Side-chain changes in a minibinder against a Pseudomonas DUF2441 protein

The starting design is a 75-residue, three-helix minibinder that rests mainly its first and third helices on a DUF2441 domain-containing protein from Pseudomonas. All structures and binding changes described here are computed predictions, not observations.

Target sequence: MGSTGMNNIYFHVDHDTGYTKKGLHAVGQVIDTAKREHNPFYEVAMDFHSVYPVGSKAYPLLEFFRSDTANTHAAKVMPHVHHIMESHIKIIRELVFESVRTAHFNALPSRSRCIWVSESLDEARSWVKRLDGRGKAQILRVSVEGRLHTTSEGHLQQDSQSMPQLIESAHRYWRGEMVNGSRSETLLEGAMTVLEVVR

Starting design: SEKEDKQVDIMFDALEEIREKKVYTLEELEEILKEVVKQLKDLGQSKKSIELVIEPITRQFIFYNAVDSLEDLYR

Co-folded model of the target and the binder:
């Protein structure tokens, strides 16, 4: 099943930071979400756990943070606690968005399985700028086949929200509501075929 | 102990450097880890104790980049 629109040409930002060993995609390659369970970043993000060494022993996250050792080093430990909290806020958001999708918008592509594409070259270029030159990046012109959903990144809150607020943001995201001053994003659950590396 | 306190400082200094410099590539991480290993060896840490520091640093790097990639339209 193709998109609900008449155009099946999209753009994809192809990025390799070196910590994955996939490399960049080539012309003629097909990337198909049906051939994987989740996108690889989702799996890694959801498999987080951390341990902290004191001497020759390792301590789980909260046991370490409650310890006298962590208190002694609070000035260096606290910025790391902030980082961990920010990451968990984002993970909770992803779980709530998927729960709302499953319950109320189950025909739409999942953020956990999808490929992101851009409707225009200008949008793709704006996403490349956000990478700030890190790793290897290229823009691909692609032909897509599958389920598509266009919405706004503006619904992706970066800080803590009440559960009702987060659920409302998820509904707006899945309704495809645009947000003034925020970029759109398009989710694909299906296959994309690489037609051209854009210069 | 003083040795354990220095171990914790070395670990959290490395985590801070990764965050502050927005370390994104394995090559950048490897340079930081070489210095961490050197510092821990200078403290007389065993190979096992050094690995107990390096593994969580590496895991945090991978985790941070995965979470950040979910927002950056995501490879």
């Amino acid at each position: 099943m193709g998109s609900t629109g008449m155009n099946n040409i999209y753009f994809h930002v192809d990025h390799d930071t070196g910590y994955t060993k996939k490399g960049l995609h080539a012309v003629g390659q097909v990337i198909d979400t049906a051939k994987r369970e989740h996108n690889p970043f989702y799996e890694v993000a959801m498999d987080f756990h951390s341990v902290y060494p004191v001497g020759s022993k390792a301590y789980p996250l909260l046991e370490f943070f409650r310890s006298d050792t962590a208190n002694t080093h609070a000035a260096k430990v606290m910025p790391h606690v902030h980082h961990i909290m920010e990451s968990h806020i984002k993970i909770i958001r992803e779980l709530v968005f998927e729960s709302v999708r499953t319950a109320h918008f189950n025909a739409l592509p999942s953020r956990s399985r999808c490929i992101w594409v851009s409707e225009s070259l200008d949008e793709a270029r704006s996403w490349v700028k956000r990478l700030d030159g890190r790793g290897k990046a290229q823009i691909l012109r692609v032909s897509v086949e599958g389920r598509l959903h266009t919405t706004s990144e503006g619904h992706l809150q970066q800080d803590s929200q009440s559960m009702p607020q987060l659920i409302e943001s998820a509904h707006r995201y899945w309704r495809g509501e645009m947000v003034n001053g925020s970029r759109s994003e398009t989710l694909l659950e299906g296959a994309m075929t690489v037609l051209e590396v854009v210069r | 102990s003083e040795k354990e306190d220095k171990q914790v400082d070395i670990m959290f200094d490395a985590l801070e450097e990764i965050r502050e410099k927005k370390v994104y590539t394995l090559e950048e991480l490897e340079e930081i880890l070489k210095e961490v290993v050197k510092q821990l060896k200078d403290l007389g840490q065993s190979k096992k104790s050094i690995e107990l520091v390096i593994e969580p640093i590496t895991r945090q790097f991978i985790f941070y980049n995965a979470v950040d990639s979910l927002e950056d339209l995501y490879r």

Helix 1 lies along target Tyr52 and the helix bearing His73, Lys76 and His80. Helix 3 crosses target Phe48, Ala45 and Phe41, ending near Lys90 and Arg93. Each trial modifies the current lead, the best design so far. Changed residues belong to the binder, and their contact partners to the target.

Trial 1 puts arginine in place of Tyr24, a loop residue against Arg134, and aspartate in place of Glu71, which pairs with Lys90 and Arg93. The result scores above the starting design and becomes the current lead. Arg24 only grazes Thr17 and Tyr19, while Asp71 keeps both salt bridges and adds a backbone hydrogen bond to Arg130. The shorter acid may suit this basic patch, though neither change is isolated.

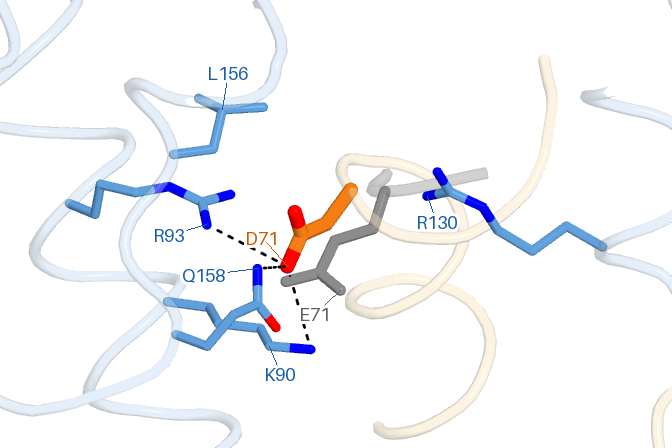
Aspartate (orange) in place of Glu71 (gray), near target Lys90, Arg93 and Arg130 (blue). The close-ups each come from a single predicted structure, whose polar contacts are dashed; the discussion ignores those that don't recur across predictions.

Trial 2 has alanine in place of Pro56, which contacts Val51; histidine in place of Asp72, whose backbone bonds to Arg130; and asparagine in place of Tyr74, which skims Val13. The set is predicted to be harmless but no better, and is dropped. His72 still bonds to Arg130, Asn74 meets Phe41 and Ala56 touches little, so gains and losses may balance.

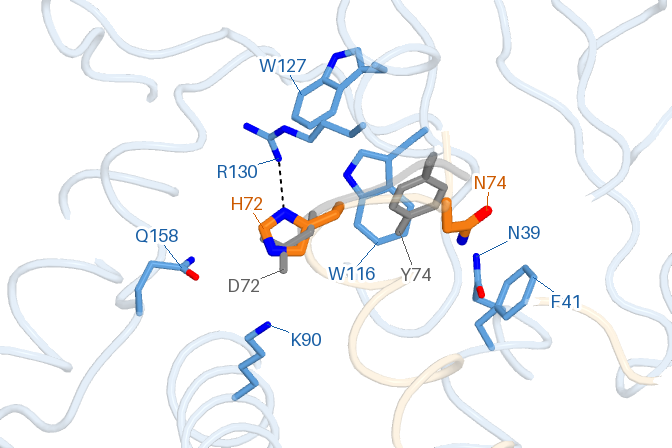
Asparagine in place of Tyr74 and histidine in place of Asp72, near target Phe41 and Arg130.

Trial 3 tests isoleucine in place of Lys22, whose backbone bonds to Arg134, and phenylalanine in place of Ile62, which lies against Tyr19 and Val44. The pair is computed to be strongly unfavorable. No reliable binding pose emerges, so crowding by the new ring is only a guess.

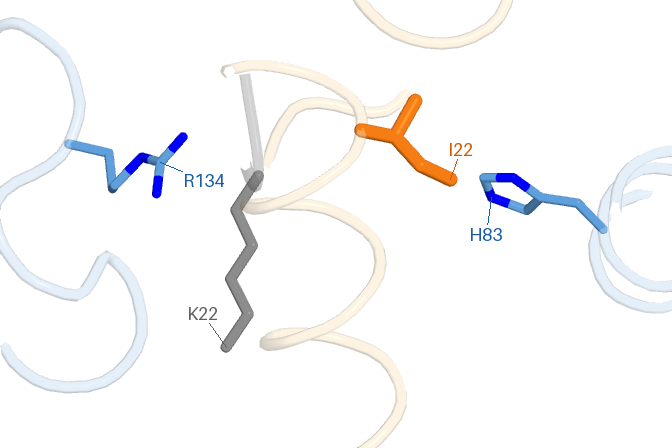
Isoleucine in place of Lys22, overlaid on the earlier pose near target His83 and Arg134.

Trial 4 places lysine in place of Phe63, whose ring sits among Ala45, Phe48, Ser87, His88 and Ile91. This scores below the current lead. Lys63 reaches only Val44 and the binder shifts, probably because this largely nonpolar pocket accommodates a charge poorly.

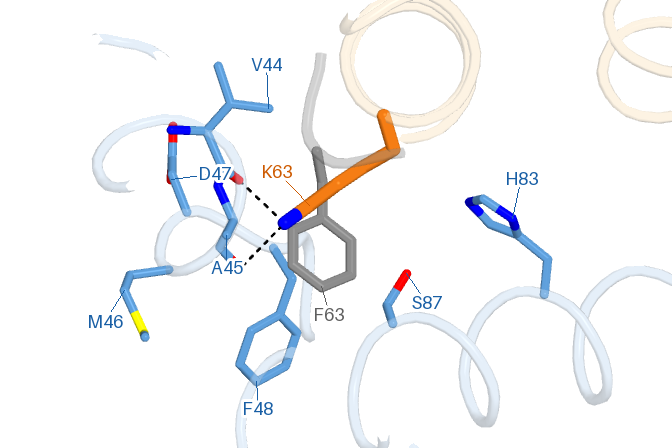
Lysine in place of Phe63, near target Val44, Ala45 and Phe48.

Trial 5 uses alanine in place of Ser49, a helix 3 residue that brushes Gly55 and Ser56. The change is predicted to be harmless, with no gain, and is not kept. Ala49 makes no stable contact, suggesting that the hydroxyl contributes little.

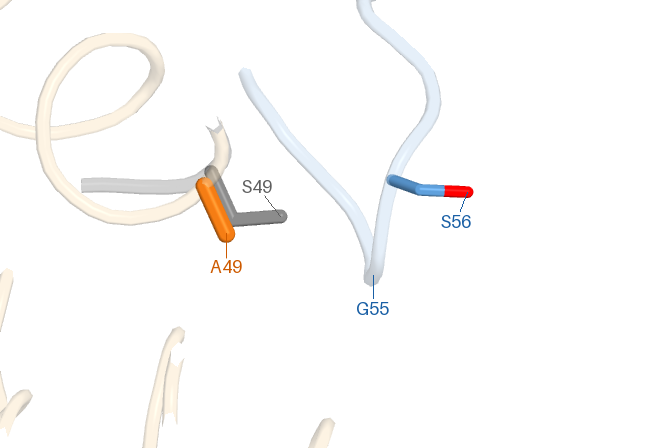
Alanine in place of Ser49, near target Gly55 and Ser56.

Trial 6 combines leucine in place of Ile62, against Tyr19 and Val44; threonine in place of Val67, against Ala45, Ser87, Lys90 and Ile91; and lysine in place of Asp72, beside Arg130. It scores level with the current lead, which stands. Leu62 keeps the same partners, Thr67 hydrogen-bonds to Ser87 and Lys72 rests on Arg130. Similar shapes at 62 and 67 probably preserve the fit.

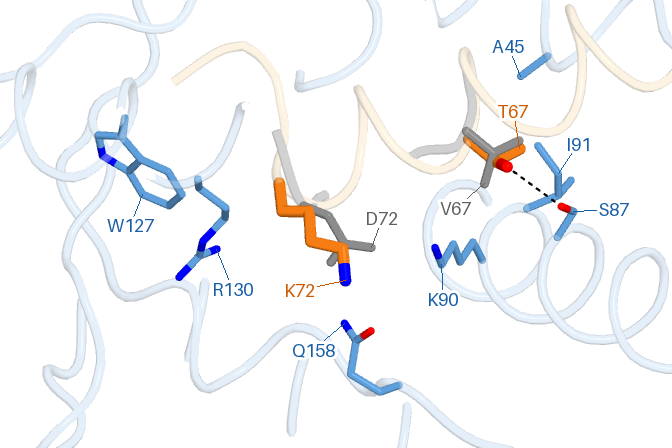
Threonine in place of Val67 and lysine in place of Asp72, near target Ser87 and Arg130.

Trial 7 introduces phenylalanine in place of Leu15, which touches His80; glycine in place of Leu73, which touches Arg130 and Leu131; and asparagine in place of Tyr74, which skims Val13. The combination is computed to be favorable, and all three changes carry forward. Phe15 spans Tyr52 and His80, Gly73 loses contact, and Asn74 bonds to the His15 backbone and meets Phe41. Added aromatic packing is a plausible cause, but the credit cannot be divided.

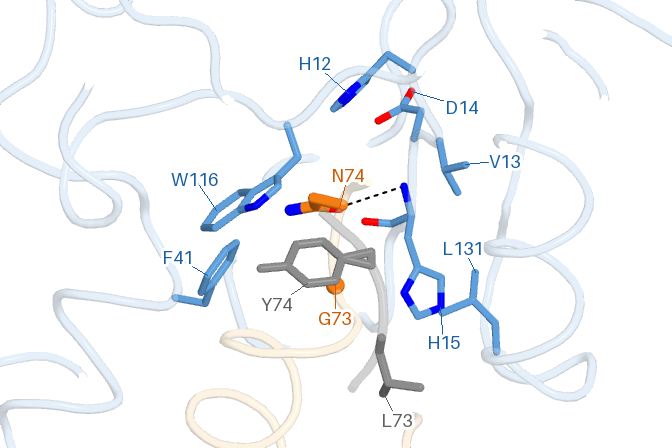
Asparagine in place of Tyr74 and glycine in place of Leu73, near target His15, Phe41 and Leu131.

Trial 8 has aspartate in place of Ser69, which bonds to Tyr19 and touches Phe41. The effect is computed to be neutral, and serine stays. Asp69 makes the same contacts, so either small polar residue appears adequate.

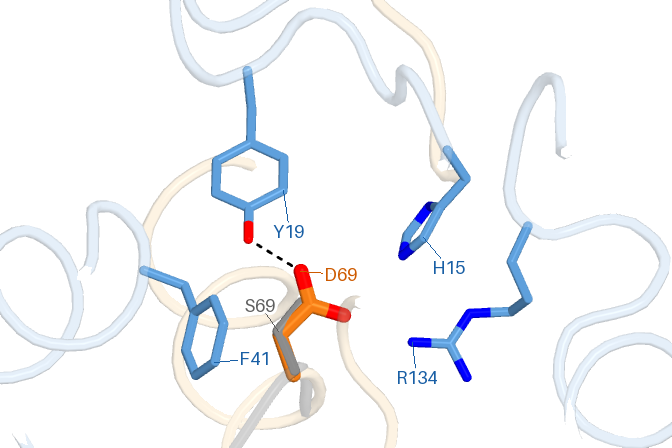
Aspartate in place of Ser69, near target Tyr19 and Phe41.

Trial 9 tries lysine in place of Leu26, by Thr17 and Gly18; threonine in place of Val67, by Ala45, Ser87 and Lys90; and asparagine in place of Arg75, which contacts Trp116, Trp127 and Glu185. Predicted to be harmless without helping, the set is left behind. Lys26 retains a backbone bond to Thr17, Thr67 bonds to Ser87 and Asn75 touches Val13. Removing repulsion from Arg111 may offset the lost Glu185 salt bridge.

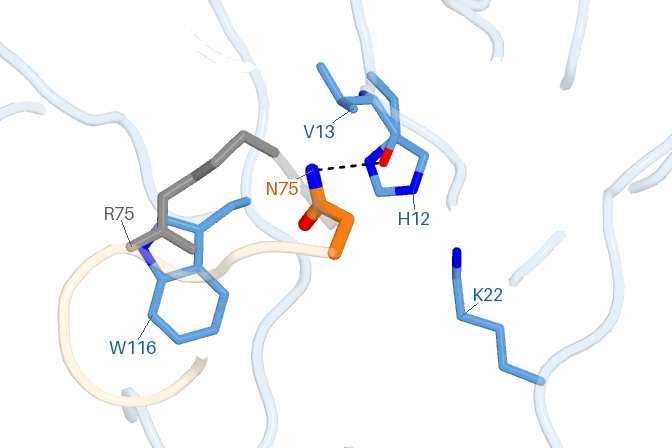
Asparagine in place of Arg75, with the old binder overlaid on the new pose near target Val13 and Trp116.

Trial 10 puts lysine in place of Phe15, against Tyr52 and His80; isoleucine in place of Glu16, which grazes Pro79; and tryptophan in place of Asn65, against Tyr19. The variant scores far below the current lead and yields no trustworthy pose. A charge at the aromatic patch or bulk beside Tyr19 could be responsible.

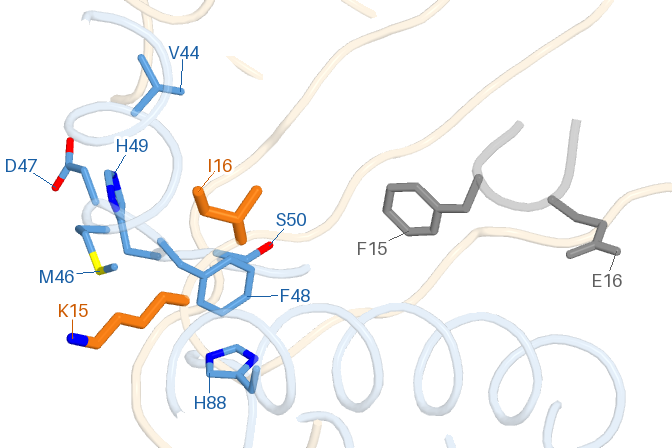
Lysine in place of Phe15 and isoleucine in place of Glu16, overlaid on the earlier pose with target Phe48, His49 and Ser50.

Trial 11 tests tyrosine in place of Ala66, which nestles against Phe41, Val44 and Ala45. The change is predicted to be harmful. Tyr66 reaches Tyr19 but leaves Ala45, and binder Gln60 loses His80, suggesting that the ring is too large for helix 3 to seat as before.

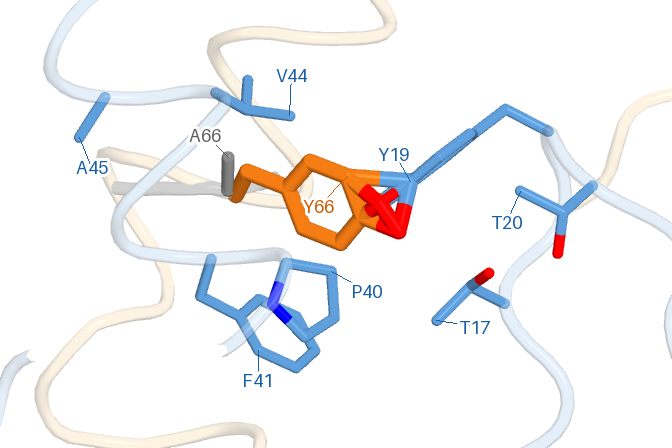
Tyrosine in place of Ala66, near target Tyr19, Phe41, Val44 and Ala45.

Trial 12 brings threonine in place of Arg24, now against Arg134; threonine in place of Leu26, by Thr17 and Gly18; and valine in place of Ile62, now only grazing Tyr19 and Val44. It scores about even and is not adopted. Thr24 bonds to the Arg134 backbone as neighboring binder residues lose their bonds there, a likely even trade. Thr26 keeps Gly18, and Val62 remains marginal.

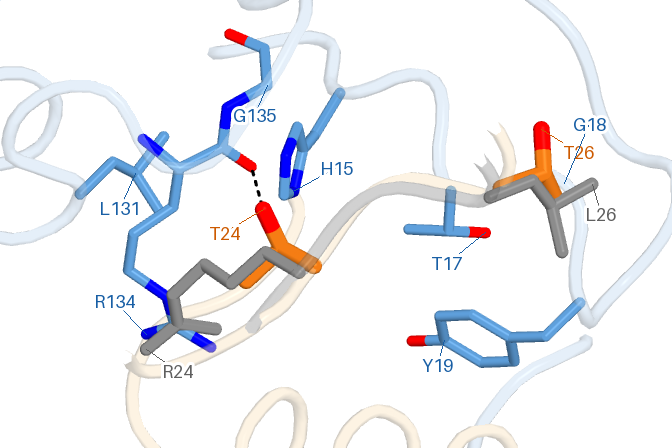
Threonine in place of both Arg24 and Leu26, near target Thr17, Gly18 and Arg134.

Trial 13 combines histidine in place of Pro56, lightly touching Val51; phenylalanine in place of Val67, by Ser87 and Lys90; and phenylalanine in place of Asp71, paired with Lys90 and Arg93. The result is computed to be very unfavorable. His56 bonds to the Val51 backbone and Phe67 reaches Ile91, but Phe71 makes only glancing contacts. Losing both salt bridges and a hydrogen bond to Gln158 is a likely cost, although added bulk may also matter.

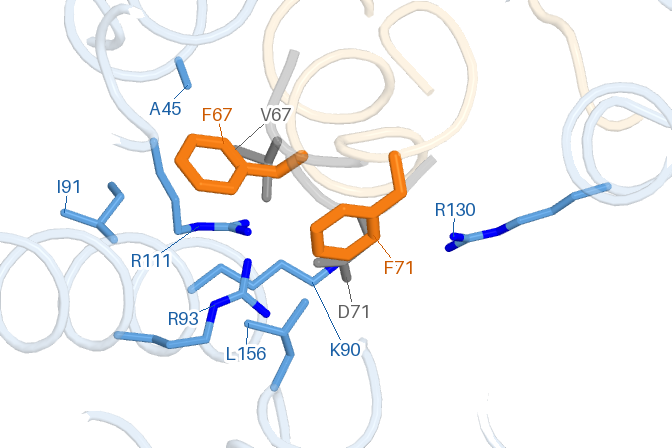
Phenylalanine in place of both Asp71 and Val67, near target Lys90, Ile91 and Arg93.

Trial 14 has asparagine in place of Phe63, which contacts Ala45, Phe48, Ser87 and Ile91. This is predicted to be harmless, though no improvement, so phenylalanine stays. Asn63 keeps Phe48 and bonds to the His49 backbone, while binder Val67 also reaches Phe48. These contacts may compensate for the ring, which lysine failed to do.

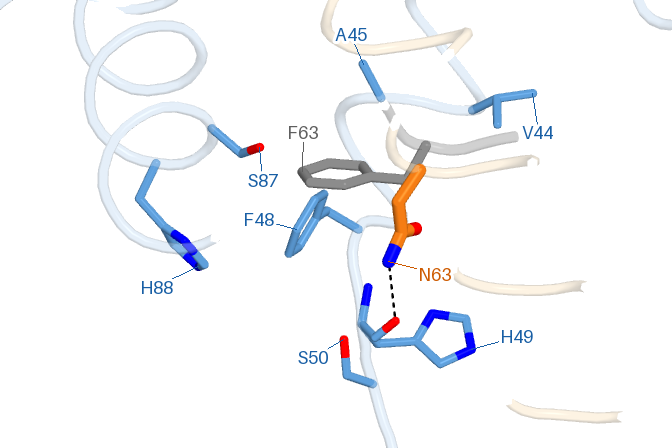
Asparagine in place of Phe63, near target Phe48 and His49.

Trial 15 uses tyrosine in place of Gln60, a helix 3 residue resting on His80. The change is predicted to be helpful and joins the current lead. Tyr60 lies against both His80 and His83 and hydrogen-bonds to His83. A ring with a polar tip probably suits these histidines by offering both packing and bonding.

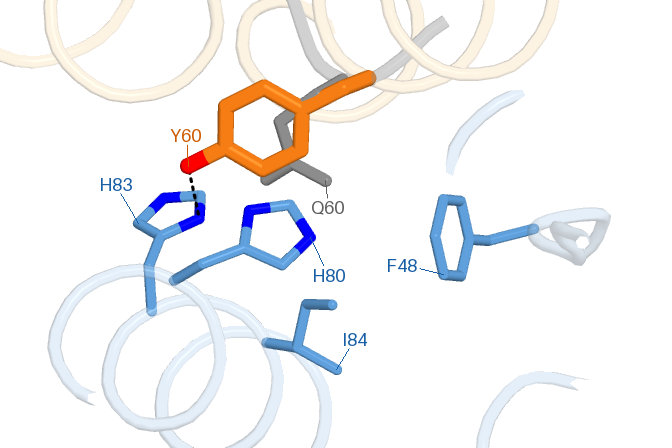
Tyrosine in place of Gln60, near target His80 and His83.

Trial 16 puts methionine in place of Asp9, which bonds to His73 and pairs with Lys76, and valine in place of Leu70, which contacts Phe41, Ala45, Glu94 and Arg111. The pair scores below the current lead. Met9 touches the same partners without the polar bonds, and the shorter Val70 loses Ala45 and Arg111. Either loss could explain the decline.

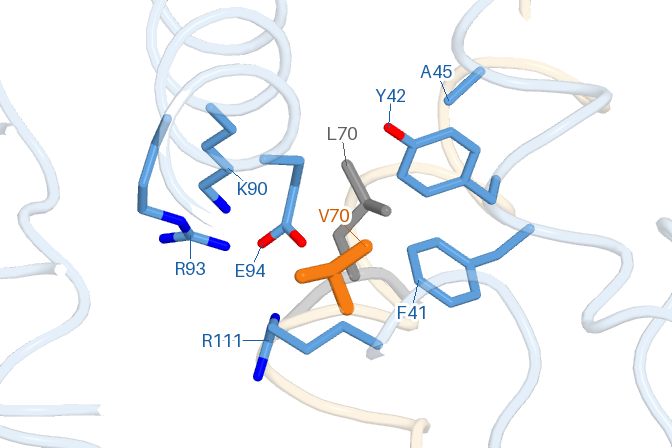
Valine in place of Leu70, near target Phe41, Ala45 and Glu94.

Trial 17 tries histidine in place of Arg24, against Arg134; glutamate in place of Leu70, against Phe41, Ala45 and Glu94; and proline in place of Asp72, now paired with Arg130. The set is predicted to be severely harmful. His24 keeps Arg134, but Glu70 and Pro72 make no lasting contact and the binder shifts. An acid beside Phe41 and Glu94, or proline's restricted backbone, may dislodge this end.

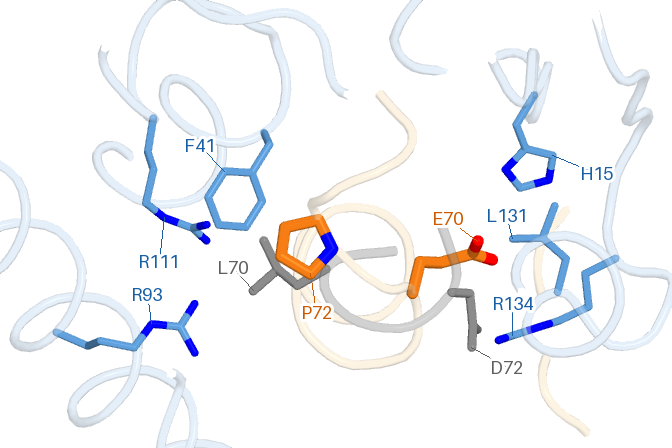
Glutamate in place of Leu70 and proline in place of Asp72, with the old binder overlaid on the new pose near target Phe41 and Arg93.

The best design comes from trial 15 and carries Phe15, Arg24, Tyr60, Asp71, Gly73 and Asn74. It scores far above the starting design, with a confidently modelled interface.

Final design: SEKEDKQVDIMFDAFEEIREKKVRTLEELEEILKEVVKQLKDLGQSKKSIELVIEPITRYFIFYNAVDSLDDGNR

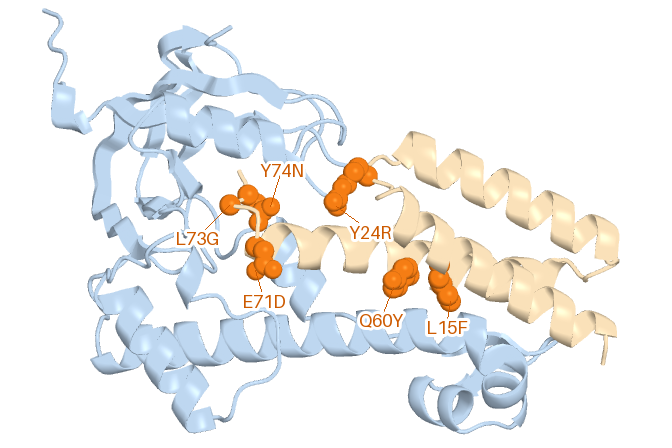
The final complex, with the target pale blue, the binder pale orange and the changed side chains as orange spheres.

The predictions favor aromatic side chains around the target's Tyr52, His80 and His83: tyrosine at binder position 60, the only gain isolated to one change, and probably phenylalanine at 15, alongside the untested Phe12. They also appear to favor acids at binder 9 and 71, facing target Lys76 and the Lys90 and Arg93 pair, and leucine at 70 against target Phe41, although that evidence comes from combined changes. Binder position 66 does better with small alanine, 63 accepts phenylalanine or asparagine, and 67 tolerates valine or threonine. The predictions argue against lysine at 63 and a bulky ring at 66 and, less certainly, against removing those acids, shortening or charging Leu70, or placing large rings at 62, 65 and 67.